# A nanobody against a bacterial DUF4143 domain-containing protein

A phenylalanine sits on a strand near the C-terminus of this bacterial DUF4143 domain-containing protein, flanked by charged residues and neighboured by a helix. A nanobody is modelled against this site. Every structure here is calculated, and each stated effect on binding comes from computation rather than laboratory measurement.

Target sequence: MNLSQRSVLRLREEGYLVENVEKYNAFTKRRNDLFGVIDLLAIGPKETVAVQVTSKGNMSSRIKKIEESENLPLMLGAGWRILVHGWFKEKNRWQVKEFEF

Starting nanobody: QVQLVESGGGVVQTGDSLMLSCTVSGHTVSELDTGWFRQTPRKQREFVAAIIVEYDVTIYGNSVKGRFTVSRDNAKNMVYLRMNSLKPEDTAVYFCAVPREDAKGFLREEDIAYWGQGTQVTVSS

This is the structural model for those sequences.
Amino acid sequence: MNLSQRSVLRLREEGYLVENVEKYNAFTKRRNDLFGVIDLLAIGPKETVAVQVTSKGNMSSRIKKIEESENLPLMLGAGWRILVHGWFKEKNRWQVKEFEF
Amino acid sequence: QVQLVESGGGVVQTGDSLMLSCTVSGHTVSELDTGWFRQTPRKQREFVAAIIVEYDVTIYGNSVKGRFTVSRDNAKNMVYLRMNSLKPEDTAVYFCAVPREDAKGFLREEDIAYWGQGTQVTVSS
Repeated sequence: MNLSQRSVLRLREEGYLVENVEKYNAFTKRRNDLFGVIDLLAIGPKETVAVQVTSKGNMSSRIKKIEESENLPLMLGAGWRILVHGWFKEKNRWQVKEFEF
Repeated sequence: QVQLVESGGGVVQTGDSLMLSCTVSGHTVSELDTGWFRQTPRKQREFVAAIIVEYDVTIYGNSVKGRFTVSRDNAKNMVYLRMNSLKPEDTAVYFCAVPREDAKGFLREEDIAYWGQGTQVTVSS
């Protein structure tokens, strides 16, 4: 199970409607983040949550990337919550660290 | 436990620079997330800037990005906000702030455990 799938399951357990919103580019054979920063879009009863999924070790680079995005102010201004999930193993169990903008 | 005292506020002209200081007591600033908020006369408290020590990252509010710089001096146990290219819109009371230990972010007022008393910055046109 990849890290994005782990975040999907966690968010669905929390009651969100969740989709992976990365676009596949058949030309480069790569997946691209929505608006340059978003892997998952999660819709709850009262909110929209956008999530970037990474490893714990990559959180600082990912937080810096999102902070520098020209798209962040518009998403926050629209009332979206913007989260980073940093997955790691501790004692052979998967854990997640969260950061919210 | 943690005490925060701001200084360096004053009256300046549009386009000027100013540096605010925050003296931190009761904890070492090298291990402490710290930041700045401001409150305008309309009493809205707005996030300005933060240092997040775990990720070694600085984060800025959109209205100040590119003009303000947050930094720290571990030897003096102080946090700074250098404000360049000041505008009348930057007129506010500026607060030094430290989040709760269990906070998952820093950008929201409800995540803050400790506030300073505030220092007034007034930018004339």

Numbering runs sequentially along each chain, not by an antibody scheme. The binder's CDR2 loop spans the target's helix and its strand residue Phe99, while CDR3 meets the target from Glu98 to Phe101. Each mutant alters the working design, the best binder so far, and is compared with it.

## CDR2 and the edges of the site

What does I52T/T58I do in CDR2?

Prediction: The mutant ranks worse. Binder Ile52 packs against target Phe99, whereas Thr58 only grazes target Glu67. The mutant has no reliable pose. Smaller, polar threonine may cover the ring poorly, but the two changes cannot be separated.

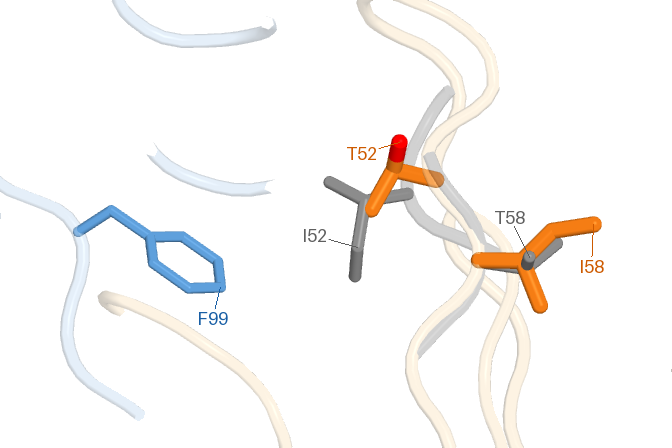
I52T/T58I overlaid on the earlier pose near target Phe99, with old side chains gray, new ones orange and target residues blue. Each close-up shows one of several predicted models, with close polar atoms joined by dashes; the text goes by what most predictions agree on, which may be fewer bonds.

How does L107F fare in CDR3?

Prediction: It ranks about the same and is not kept. Leucine and phenylalanine both rest against target Phe101, so the ring appears to add little.

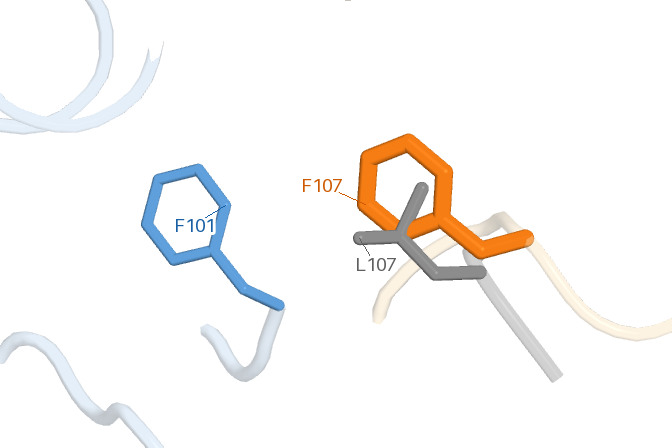
L107F beside target Phe101.

What follows from E54I/Y55F/K104A, spanning both loops?

Prediction: The ranking is far worse, with no dependable pose. The changes remove two salt bridges, binder Glu54 to target Lys97 and binder Lys104 to target Glu98, plus the hydroxyl of Tyr55, which lies against the target's helix. Lost charge pairing is a plausible cause.

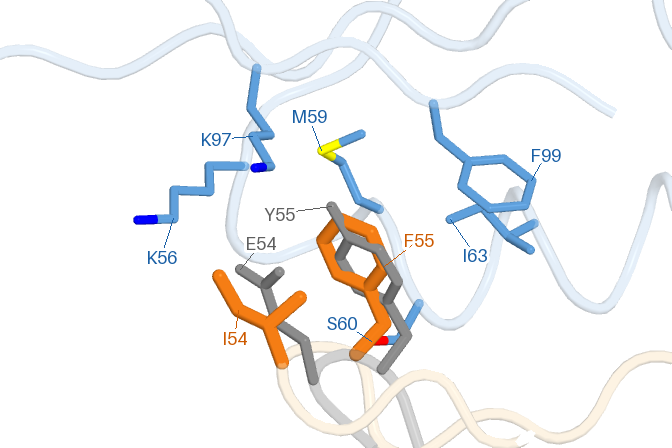
E54I and Y55F with target Met59, Ser60, Ile63, Lys97 and Phe99.

What about E54Q/I59H in CDR2?

Prediction: This mutant ranks far worse and cannot be placed confidently. Glutamine keeps Glu54's shape but lacks the charge that pairs with target Lys97. Histidine puts a polar ring where binder Ile59 packs on target Glu67 and Phe99. Either could be responsible.

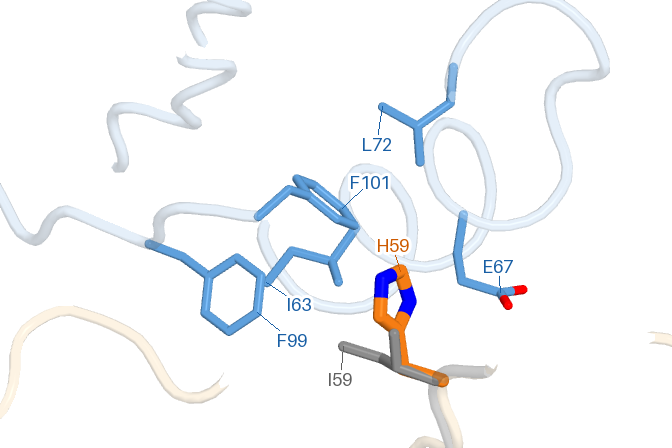
I59H overlaid on the earlier pose near target Glu67, Phe99 and Phe101.

Does D56N in CDR2 matter?

Prediction: The rank hardly moves, and Asp56 stays. The aspartate only brushes target Lys64 and asparagine makes no consistent contact, so this charge seems dispensable.

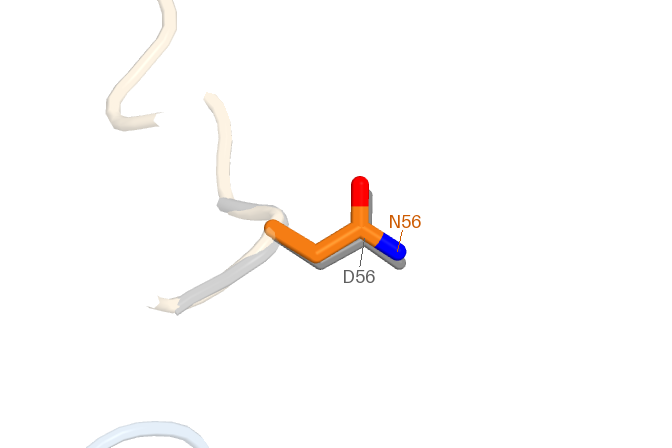
D56N, with no target residue close enough to draw.

Where does Y55L/I59K/R108K land?

Prediction: It ranks far worse, without a trustworthy pose. Leucine removes the ring lying on target Met59, Ser60 and Ile63, and lysine brings charge beside target Phe99. In CDR3, the replaced Arg108 pairs with target Glu100 but also sits near the like-charged target Arg81. No single cause stands out.

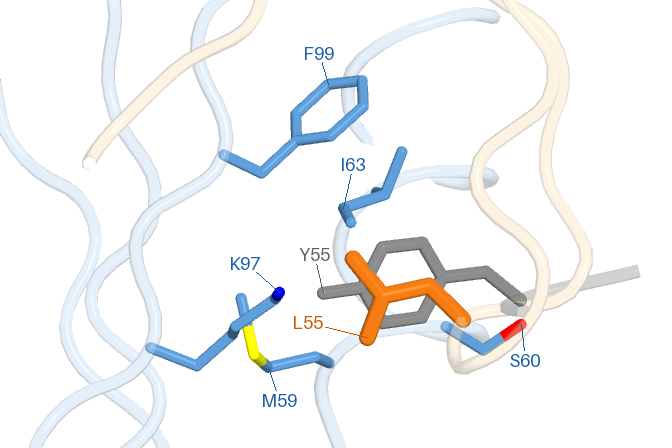
Y55L with target Met59, Ser60, Ile63, Lys97 and Phe99.

## CDR2 between helix and strand

How does Y55F/I59R compare?

Prediction: It ranks better and becomes the working design. Binder Phe55 keeps tyrosine's helix contacts, also reaches target Lys97 and Phe99, and gains a backbone hydrogen bond to target Ser60. Dropping the hydroxyl may let the ring settle more snugly. Binder Arg59 retains isoleucine's packing, extends to target Phe101 and forms a salt bridge with target Glu67. This mutant alone cannot divide the credit.

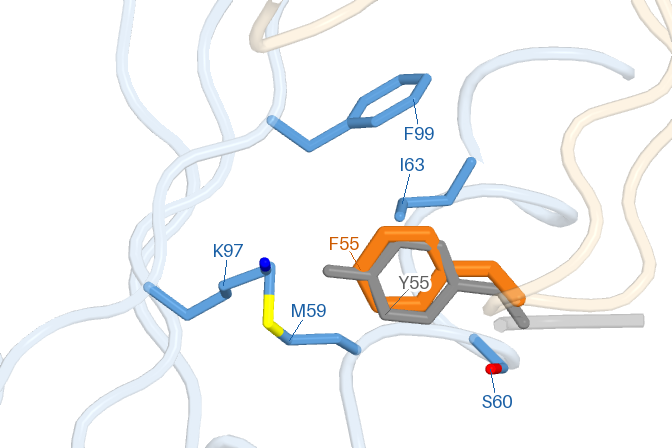
Y55F with target Met59, Ser60, Ile63, Lys97 and Phe99.

What happens with E54K?

Prediction: The mutant ranks far worse and has no convincing pose. Binder Glu54's salt bridge to target Lys97 gives way to a probable repulsion between lysines. This lone change suggests that Glu54's loss also hurt the earlier combinations.

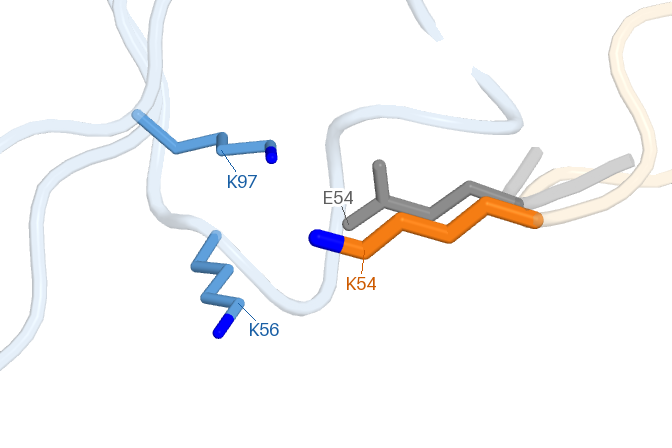
E54K overlaid on the earlier pose near target Lys56 and Lys97.

And R59S?

Prediction: Serine ranks far worse, leaving the pose uncertain. Binder Arg59 covers target Glu67, Phe99 and Phe101, and serine is probably too short to fill that space. Bulk and charge vanish together here.

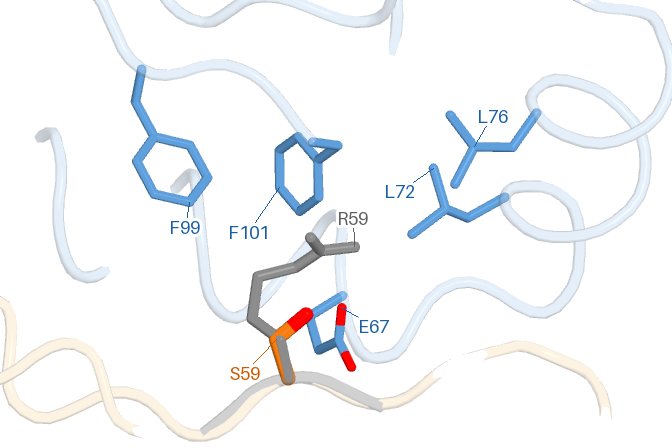
R59S overlaid on the earlier pose near target Glu67, Phe99 and Phe101.

## CDR3 and the target's terminal residues

What is the effect of K104N?

Prediction: The ranking is essentially unchanged, so Lys104 remains. Asparagine loses the salt bridge to target Glu98 but preserves the backbone-to-backbone hydrogen bond with target Glu100, against which binder Leu107 now also packs. The charge at 104 appears optional.

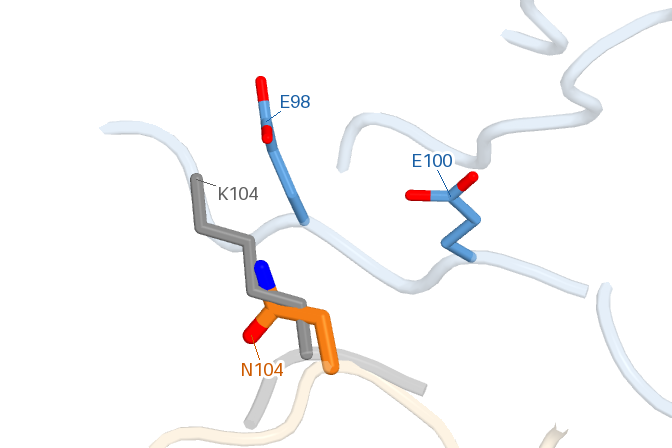
K104N with target Glu98 and Glu100.

How does I52T/F55I/L107V turn out?

Prediction: It ranks far worse, and no pose is reliable. All three side chains shrink: binder Ile52 on target Phe99, Phe55 between the target's helix and strand, and Leu107 on target Phe101. Reduced nonpolar contact is a likely shared cost.

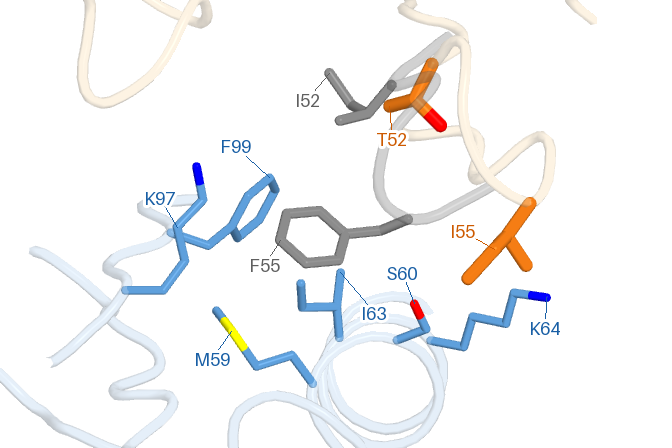
I52T and F55I overlaid on the earlier pose near target Met59, Ile63 and Phe99.

What does L107R do?

Prediction: Arginine ranks better and is carried forward. It keeps leucine's contact with target Phe101, reaches target Leu76 and hydrogen-bonds to Phe101's backbone. Binder Lys104 also gains packing on target Glu98. A long chain with a polar tip seems to offer what leucine and phenylalanine cannot.

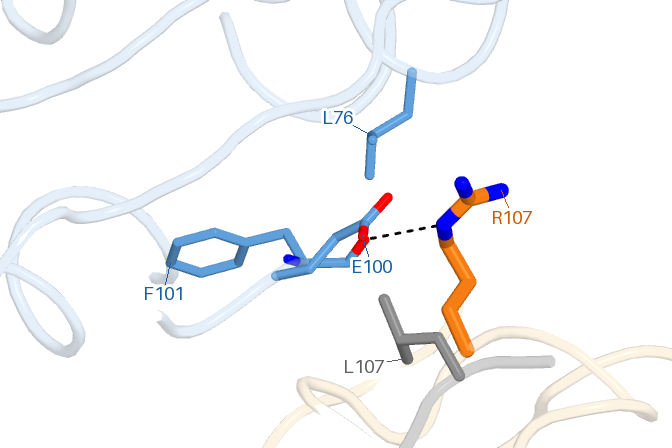
L107R with target Leu76, Glu100 and Phe101.

Where does E54S/R59Y/K104R fall?

Prediction: It ranks far worse. Binder Ser54 loses the salt bridge to target Lys97 and merely grazes target Ser60. Tyr59 keeps arginine's packing but not its bridge to target Glu67. Arg104 pairs with both target Glu98 and Glu100, although it approaches target Arg81. The extra pairing evidently fails to offset the losses.

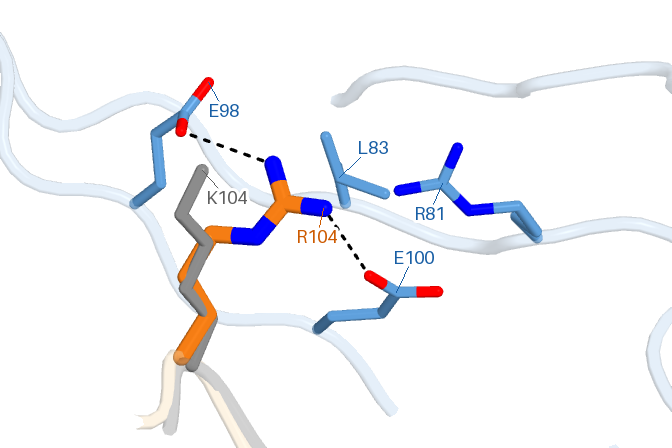
K104R with target Arg81, Glu98 and Glu100.

What comes of G105Y?

Prediction: Tyrosine ranks worse. It packs on target Glu100, which glycine scarcely reaches, but neighbouring binder Lys104 loses its contacts with target Glu98 and its backbone bond to Glu100. A bulky side chain may push the loop off the strand.

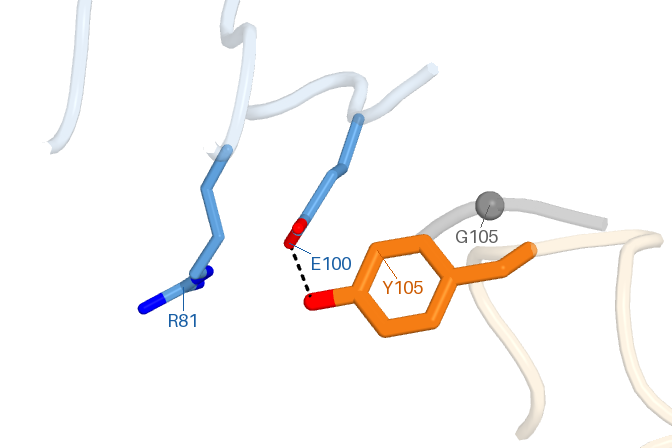
G105Y with target Arg81 and Glu100.

## The two loops around target Phe99

What if R59I restores the starting residue?

Prediction: The rank stays about level, and Arg59 is retained. Isoleucine packs only on target Glu67, without a salt bridge, and binder Arg107 loses its hydrogen bond to target Phe101. The contacts do not explain why so little is lost. The result suggests that serine suffered from its small size and that Phe55 supplied much of the Y55F/I59R gain.

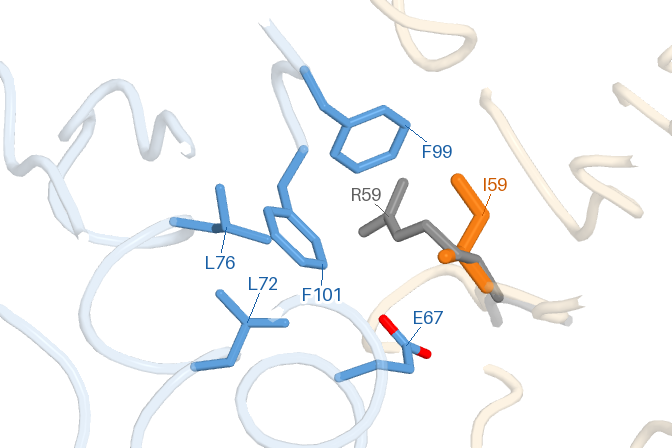
R59I with target Glu67, Phe99 and Phe101.

How does F55V/R107Y perform?

Prediction: The mutant ranks far worse and lacks a dependable pose. Valine probably cannot span the target's helix and strand as Phe55 does, and tyrosine may not reproduce Arg107's contacts with target Leu76 and Phe101. Their shares are unknown.

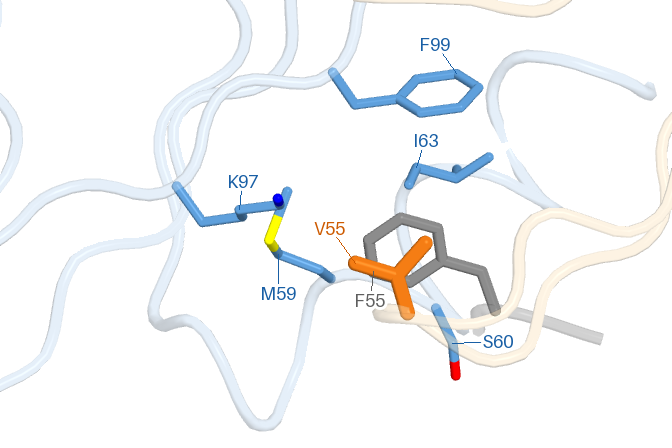
F55V with target Met59, Ser60, Ile63, Lys97 and Phe99.

What results from R59I/K104E/G105S?

Prediction: This combination ranks far worse. Binder Ile59 keeps arginine's packing, while Ser105 and framework Lys65 gain packing on target Glu100 and Glu67, respectively. However, binder Glu104 faces the like-charged target Glu98 and loses the backbone bond to target Glu100. Since R59I alone is tolerated, suspicion falls on the CDR3 changes.

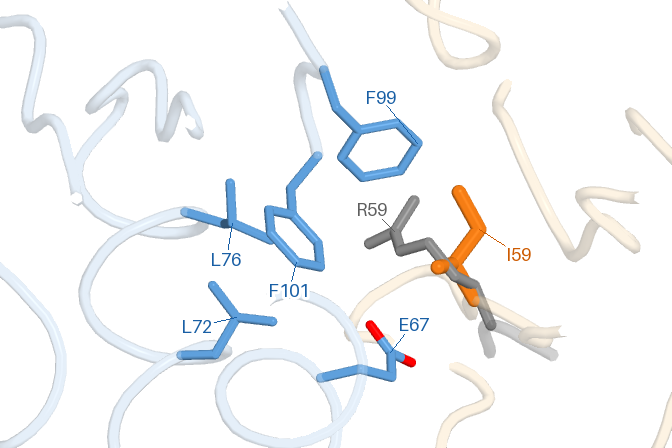
R59I with target Glu67, Leu72, Phe99 and Phe101.

And R59I/K104V/F106P?

Prediction: It ranks better and becomes the working design. Binder Ile59 packs on target Glu67, Phe99 and Phe101. Val104 gives up the salt bridge but still packs on target Glu98 and keeps the backbone bond to Glu100. Pro106 meets target Phe99, whereas Phe106 only skims Glu100. Binder Asp56 loses a backbone hydrogen bond to target Lys64. Proline may steady the loop, though its contribution is not isolated.

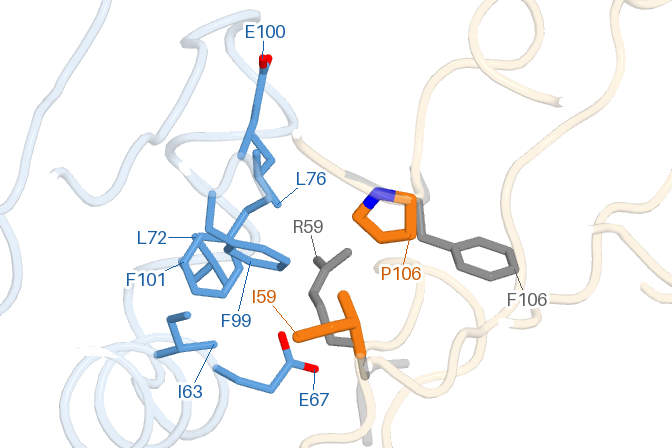
R59I and F106P with target Glu67, Phe99, Glu100 and Phe101.

What does V104I/P106R/R107Y bring?

Prediction: The mutant ranks worse and is set aside. Binder Ile104 only brushes target Glu98 and Glu100. Arg106 takes over the backbone bond to Glu100 and packs on target Phe101, but proline's contact with target Phe99 disappears. Tyr107 has no consistent contact, unlike Arg107 on Phe101. The loop seems to shift along the strand.

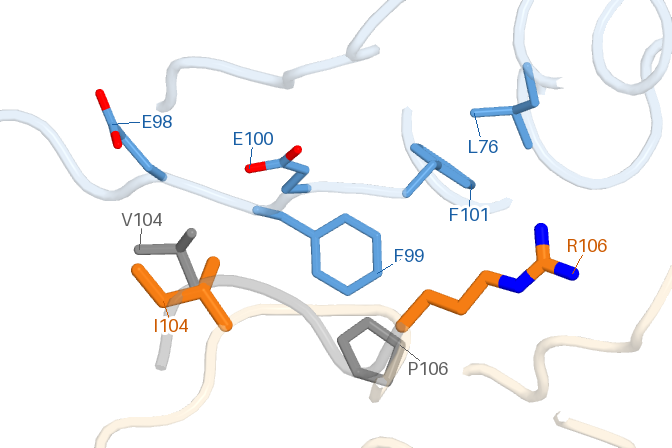
V104I and P106R with target Glu98, Phe99, Glu100 and Phe101.

## What the target asks of a binder

The best design carries Y55F/K104V/F106P/L107R, with position 59 back at isoleucine. It ranks far better than the start, and its predicted interface is moderately confident.

Final nanobody: QVQLVESGGGVVQTGDSLMLSCTVSGHTVSELDTGWFRQTPRKQREFVAAIIVEFDVTIYGNSVKGRFTVSRDNAKNMVYLRMNSLKPEDTAVYFCAVPREDAVGPRREEDIAYWGQGTQVTVSS

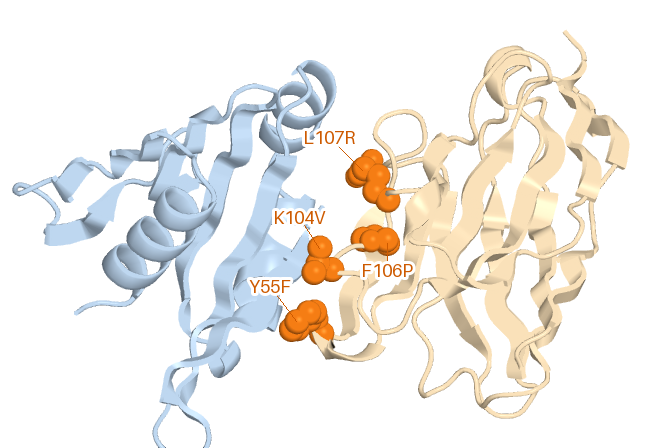
The whole complex, with the target pale blue, the binder pale orange and side chains differing from the start as orange spheres.

The predictions favor nonpolar cover for target Phe99, supplied by binder Ile52, Phe55, Ile59 and Pro106. Position 55 does best with phenylalanine, which also lies against the helix, and position 59 accepts isoleucine or arginine. An acid at 54 is favored opposite target Lys97. Binder framework residues Tyr60, Asn62 and Lys65 contact target Glu67 and Pro73, but their importance is untested.

In CDR3, the predictions favor a residue at 104 that preserves the backbone bond to target Glu100, with no need for positive charge, along with glycine at 105 and arginine at 107 beside target Phe101. They disfavor lysine at 54, serine at 59 and tyrosine at 105. On the weaker evidence of combined changes, they also argue against smaller side chains at 52 and 55 and an acid at 104 facing target Glu98.